The target is a rhodanese domain-containing protein from Eubacteriales.

Target sequence: MREEKLLNYLKTSCHGRENRKSGRELARTLGIHVKDLQKLVKRLRKKKKPIASDQYGYYYAATAAELCDSMDFLQGMADGLMEDIRNMRGSLNSYREKEGEQNG

Starting nanobody, numbered sequentially: QVQLVESGGGLVQPGGSLRLSCAASGFPISTYKVSWVRQAPGEGFEWVSSISRYGVVVDGDSAKGRFTTSRDDAKNTLYLQMSNLQPEDTGVYYCATAKYTGSGYEYDSWGQGTQVTVSS

All structures and binding outcomes here are computed estimates, and none has been measured.

## Trial 1: position 53

If the binder's arginine 53 is swapped to asparagine, it is predicted to bind worse. In CDR2, Arg53 forms a salt bridge with target Asp72 and rests against Gln75. The variant cannot be placed reliably, perhaps because a short, neutral amide has neither the reach nor the charge for that role.

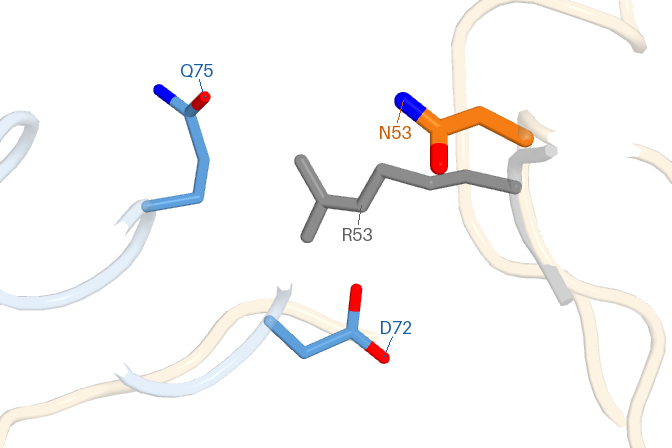
Arginine 53 to asparagine, with the old side chain gray, the new one orange, and target Asp72 and Gln75 blue. Each close-up shows one of several predicted models, with close polar atoms joined by dashes; the text follows the consensus of the predictions, so the two can differ.

## Trial 2: positions 53, 103 and 105

Applied to the incumbent, arginine 53 to tyrosine, serine 103 to tyrosine and tyrosine 105 to arginine are predicted to disfavor binding. Besides Arg53, this removes CDR3's Tyr105, which hydrogen-bonds to and packs against target Asp69 and Asp72. Binder Ser103 only grazes target Gln55 and Tyr56. No dependable pose emerges, and the swaps' effects cannot be separated.

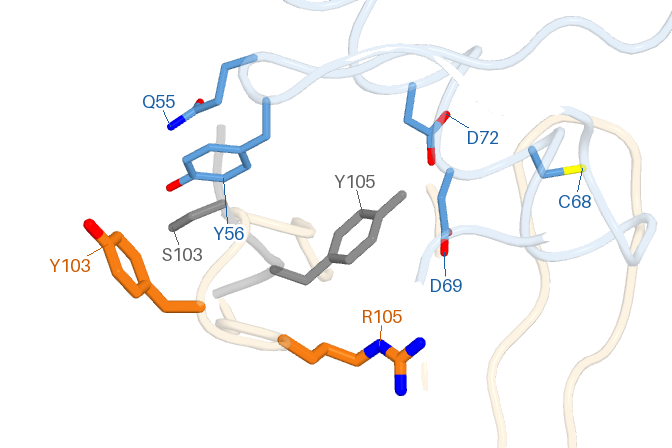
Tyrosine 105 to arginine and serine 103 to tyrosine, overlaid on the earlier pose near target Gln55, Tyr56, Asp69 and Asp72.

## Trial 3: positions 52 and 103

Serine 52 to tyrosine with serine 103 to phenylalanine yields a tighter binder in the prediction. In CDR2, Ser52 touches only target Cys68, whereas Tyr52 spreads across Ala65, Cys68 and Asp69 and hydrogen-bonds to Asp69. A ring with a polar tip plausibly suits this mixed helical surface. Binder Phe103 remains at the fringe.

Nearby, binder Tyr54 gains packing and hydrogen bonds with target Asp72, while binder Lys33 loses its salt bridge to target Asp69 and binder Tyr105 stops packing there. Both swaps carry forward.

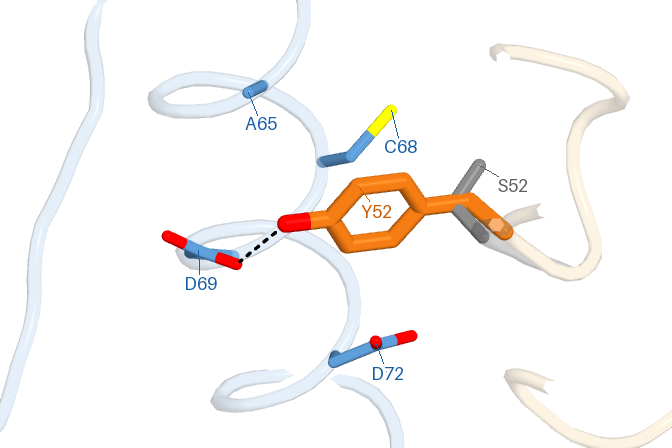
Serine 52 to tyrosine, beside target Ala65, Cys68, Asp69 and Asp72.

## Trial 4: position 54

Given tyrosine 54 to phenylalanine, the binder is expected to bind worse. In CDR2, Tyr54 lies against target Cys68, Met71 and Asp72, hydrogen-bonding to Asp72's side chain and backbone. Phe54 keeps only Met71, suggesting that the hydroxyl holds the ring in place. Binder Arg53 and Tyr100 find new polar partners, but binder Val56, Gly102 and Tyr105 all lose contacts.

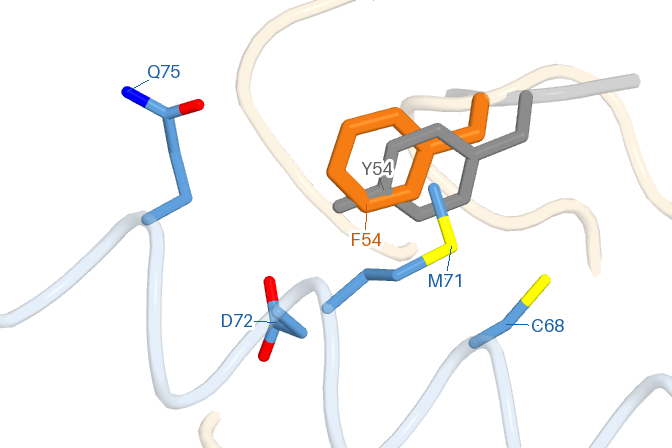
Tyrosine 54 to phenylalanine, beside target Cys68, Met71, Asp72 and Gln75.

## Trial 5: positions 56, 100 and 105

On the incumbent, valine 56 to glutamine, tyrosine 100 to valine and tyrosine 105 to leucine are expected to strongly disfavor binding. Binder Val56 in CDR2 covers target Ala64 and Cys68, and Tyr100 in CDR3 lies against target Asp72 and Phe73. The variant has no convincing placement. Making a nonpolar contact polar while removing both CDR3 tyrosines may be too much, though no swap is isolated.

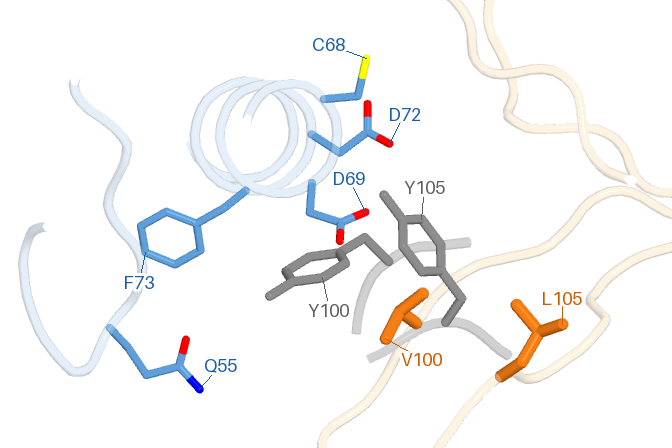
Tyrosine 100 to valine and tyrosine 105 to leucine, overlaid on the earlier pose near target Asp69, Asp72 and Phe73.

## Trial 6: position 52

Returning tyrosine 52 to serine yields a looser predicted binder. Serine is probably too short to span target Ala65, Cys68 and Asp69, and the pose becomes uncertain. Because binder Phe103 is still present, this isolates a contribution from Tyr52 in trial 3.

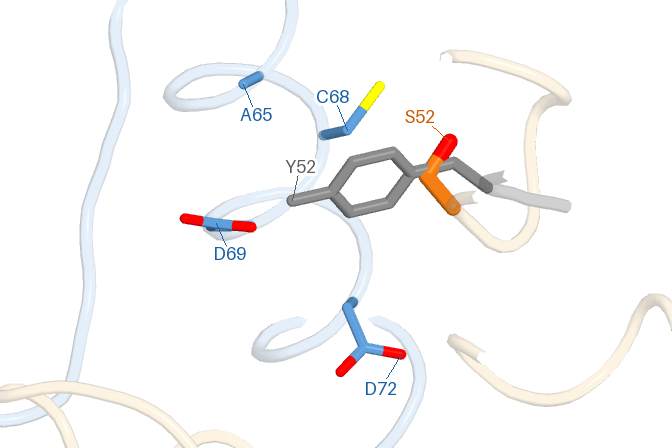
Tyrosine 52 to serine, beside target Ala65, Cys68, Asp69 and Asp72.

## Trial 7: positions 52, 100 and 105

If given tyrosine 52 to tryptophan, tyrosine 100 to lysine and tyrosine 105 to arginine, the binder is predicted to bind far worse. These tyrosines together cover the target helix from Ala65 to Phe73, and without them no clear pose is found. Positive charges might seem suited to target Asp69 and Asp72, but this combination apparently cannot replace the rings' fit.

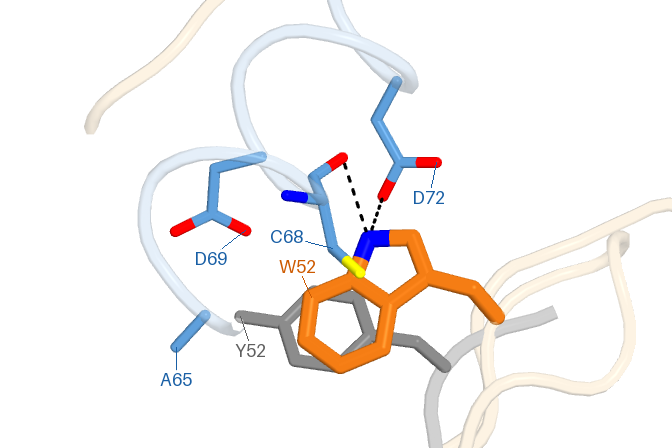
Tyrosine 52 to tryptophan, beside target Ala65, Cys68, Asp69 and Asp72.

## Trial 8: position 54

Applied to the incumbent, tyrosine 54 to tryptophan is predicted to favor binding. Trp54 keeps target Cys68 and Met71, reaches Gln75, and still hydrogen-bonds to Asp72, though no longer to its backbone. Tryptophan offers a broader ring while retaining the hydrogen-bond donor that phenylalanine lacks, which could explain both results here. The swap carries forward.

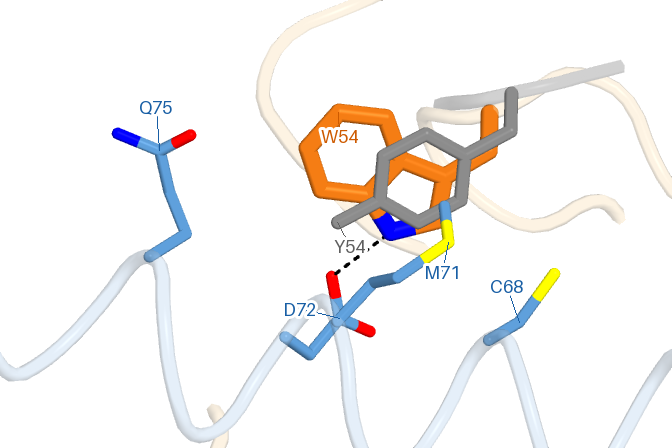
Tyrosine 54 to tryptophan, beside target Cys68, Met71, Asp72 and Gln75.

## Trial 9: position 33

Lysine 33 to glycine yields a tighter binder as modelled. This CDR1 lysine has already lost its salt bridge, and neither it nor glycine holds a steady target contact. However, binder Tyr52 gains a hydrogen bond to the backbone of target Ala65, and binder Tyr100 settles against target Asp72. Removing a long, unpaired side chain may give the rings room. Gly33 joins the incumbent.

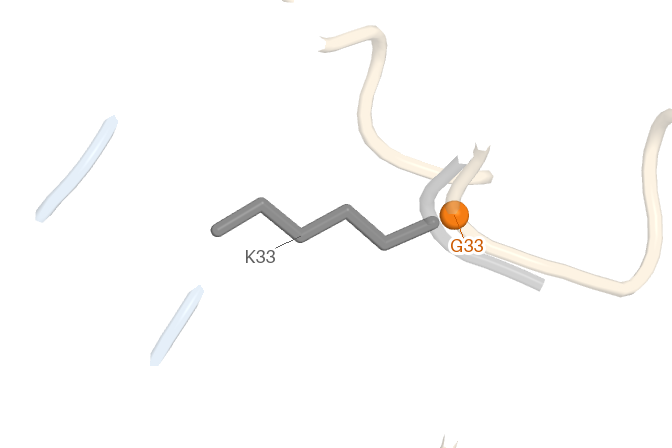
Lysine 33 to glycine, with no target residue near enough to draw.

## Trial 10: position 100

With tyrosine 100 changed to glutamate, the binder is expected to bind worse. Glu100 still touches target Asp72 but gives up Phe73. The probable costs are lost aromatic packing and a negative charge beside an aspartate.

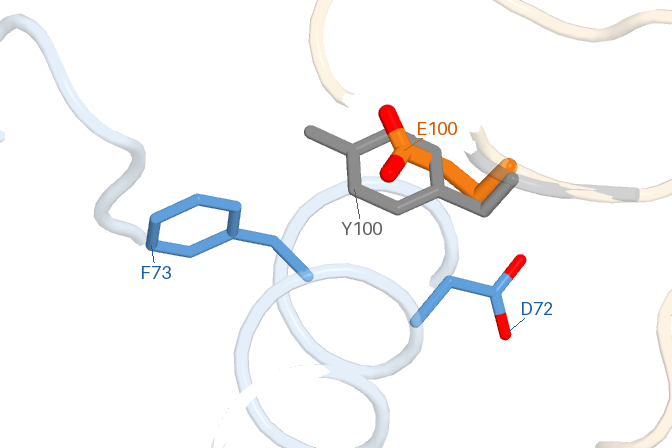
Tyrosine 100 to glutamate, beside target Asp72 and Phe73.

## Trial 11: position 101

On the incumbent, threonine 101 to leucine is predicted to be roughly binding-neutral. Neither side chain at this CDR3 position engages the target steadily, so the added nonpolar bulk seems to have no partner. Thr101 stays.

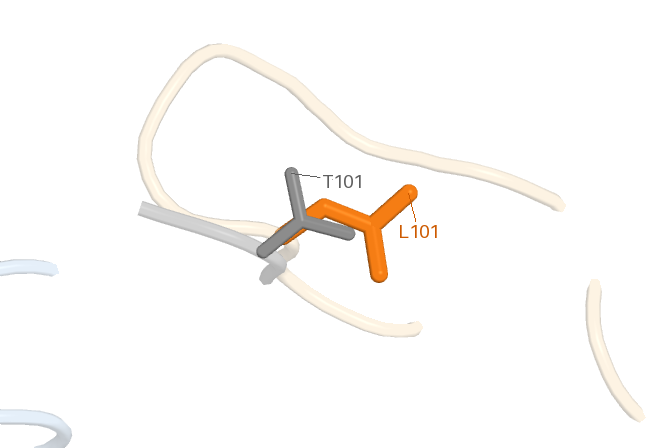
Threonine 101 to leucine, with no target residue close enough to show.

## Trial 12: positions 54, 100 and 102

Tryptophan 54 to leucine, tyrosine 100 to asparagine and glycine 102 to aspartate yield a far looser predicted binder. The swaps remove rings flanking target Asp72 and alter CDR3's Gly102, whose backbone hydrogen-bonds to target Gln55. The complex cannot be modelled with confidence. Lost packing, reduced loop flexibility and added negative charge could each contribute.

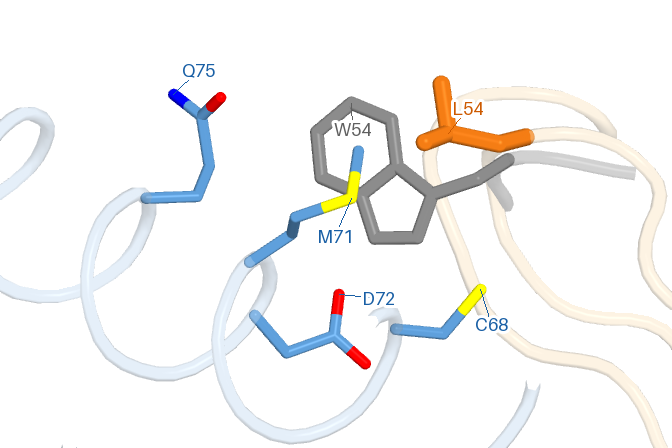
Tryptophan 54 to leucine, overlaid on the earlier pose near target Cys68, Met71, Asp72 and Gln75.

## Trial 13: positions 34 and 105

If given valine 34 to methionine and tyrosine 105 to glutamate, the binder is predicted to bind worse. Position 34 in CDR1 has no steady target contact either way. Glu105 loses the tyrosine's hydrogen bonds to target Asp69 and Asp72 and forms nothing lasting. The pose shifts, and binder Tyr100 leaves target Phe73 to pack against Gly76 and hydrogen-bond to Asp79, apparently without making up the loss.

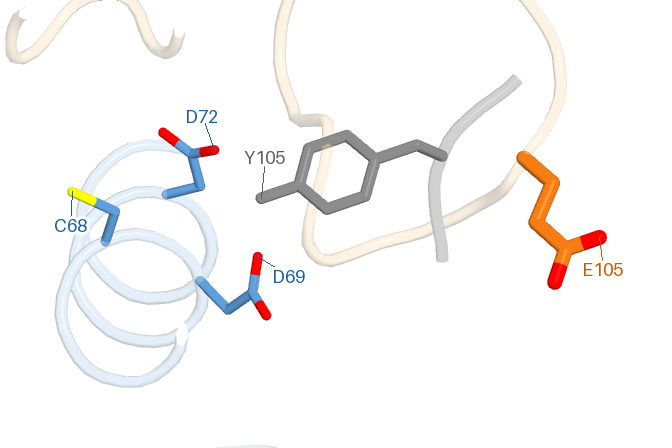
Tyrosine 105 to glutamate, beside target Cys68, Asp69 and Asp72.

## Trial 14: position 105

Applied to the incumbent, tyrosine 105 to lysine is expected to disfavor binding. Despite its complementary charge, Lys105 forms no lasting contact with target Asp69 or Asp72, and binder Tyr100 loses target Phe73. Both charges have now fared worse here, suggesting that this pose depends on the tyrosine's shape and hydroxyl.

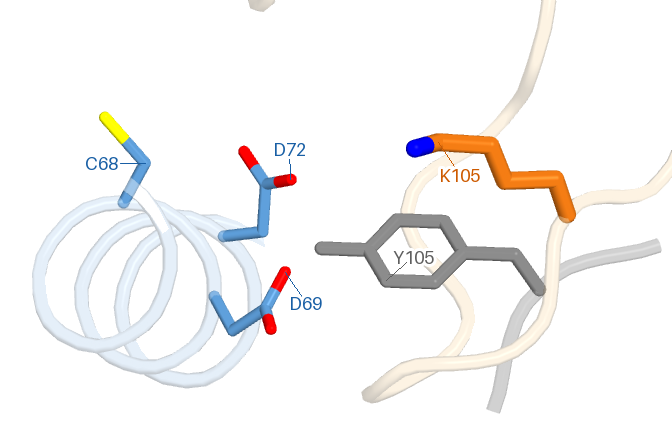
Tyrosine 105 to lysine, beside target Cys68, Asp69 and Asp72.

## Trial 15: positions 52, 56 and 102

Tyrosine 52 to leucine, valine 56 to arginine and glycine 102 to tyrosine yield a much looser binder in the model. Leucine cannot make Tyr52's side-chain hydrogen bonds, arginine brings charge to the small patch at target Ala64 and Cys68, and tyrosine may crowd the CDR3 loop. With no trustworthy pose, these remain possibilities.

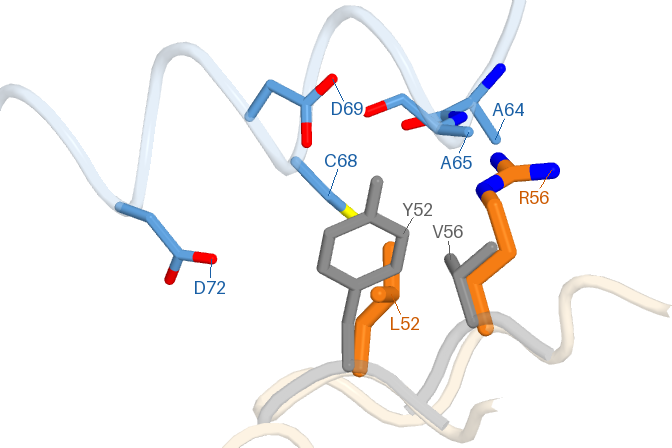
Tyrosine 52 to leucine and valine 56 to arginine, overlaid on the earlier pose near target Ala64, Ala65, Cys68 and Asp69.

## Trial 16: position 57

Given valine 57 to threonine, the binder is expected to bind about the same. The residues are similar in shape, and neither makes steady target contact from this CDR2 position. Val57 stays.

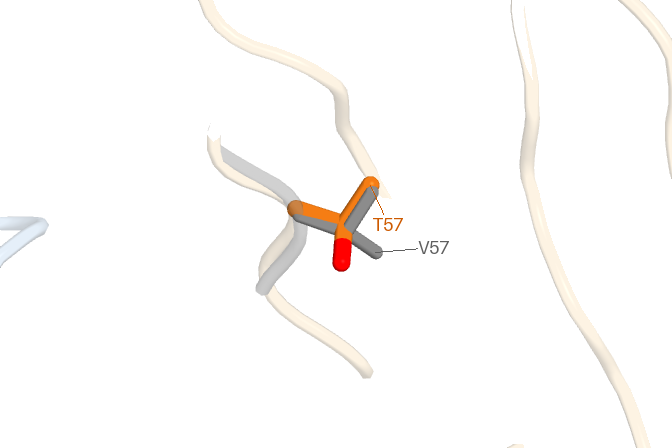
Valine 57 to threonine, with no target residue within drawing range.

## Trial 17: positions 34, 101 and 105

Applied to the incumbent, valine 34 to methionine, threonine 101 to leucine and tyrosine 105 to glutamate are predicted to favor binding. Binder Met34 and Glu105 make no steady target contact. The pose shifts, with binder Tyr100 trading target Phe73 for Gln75, Gly76 and a hydrogen bond to Asp79. The backbone of binder Leu101 now hydrogen-bonds to target Asp72.

Only Leu101 separates this variant from trial 13, yet alone it changed little in trial 11. It may help the shifted loop take over Asp72 once Tyr105 is gone, although a backbone contact does not explain why leucine suits. All three swaps carry forward.

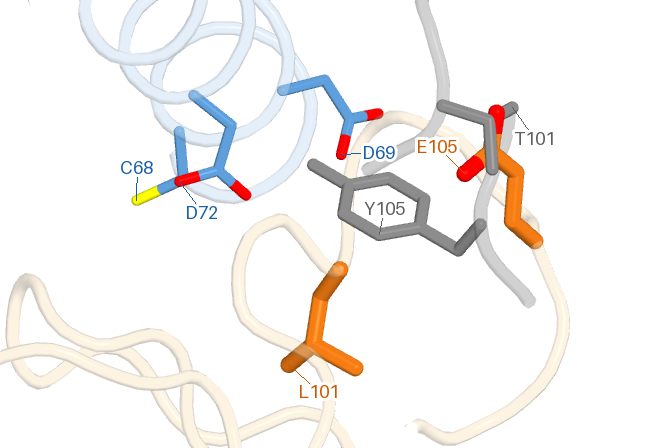
Tyrosine 105 to glutamate and threonine 101 to leucine, near target Cys68, Asp69 and Asp72.

## What the target wants

The trial 17 design is the best overall, with a confidently modelled interface and far better predicted binding than the start.

Final sequence: QVQLVESGGGLVQPGGSLRLSCAASGFPISTYGMSWVRQAPGEGFEWVSSIYRWGVVVDGDSAKGRFTTSRDDAKNTLYLQMSNLQPEDTGVYYCATAKYLGFGEEYDSWGQGTQVTVSS

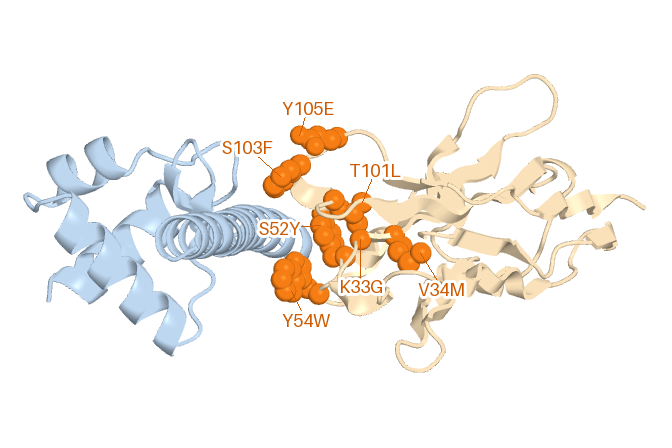
The final complex, with the target pale blue, the binder pale orange, and side chains that differ from the start as orange spheres.

The predictions favor covering the target's helical face from Ala64 to Asp79 with aromatic side chains that also donate hydrogen bonds. In CDR2, that means Tyr52 across target Ala65, Cys68 and Asp69, and Trp54 against target Cys68, Met71 and Gln75, bonded to Asp72. Beside them, compact binder Val56 covers target Ala64 and Cys68. Binder Arg53 is preferred to asparagine, although it ends up packing against target Gln75 without its original salt bridge. Glycine is favored over lysine at binder position 33.

In CDR3, Tyr100 lies along target Asp72, Gln75 and Gly76 and bonds to Asp79. The backbones of binder Leu101 and Gly102 engage target Asp72, and binder Phe103 now meets target Phe73. Replacing Tyr105 is favored only in the combination of Met34, Leu101 and Glu105.

The predictions argue against serine at binder position 52, a ring without a donor at 54, and glutamate at 100. They also discourage trading fitted tyrosines for positive charges simply because this face of the target is acidic.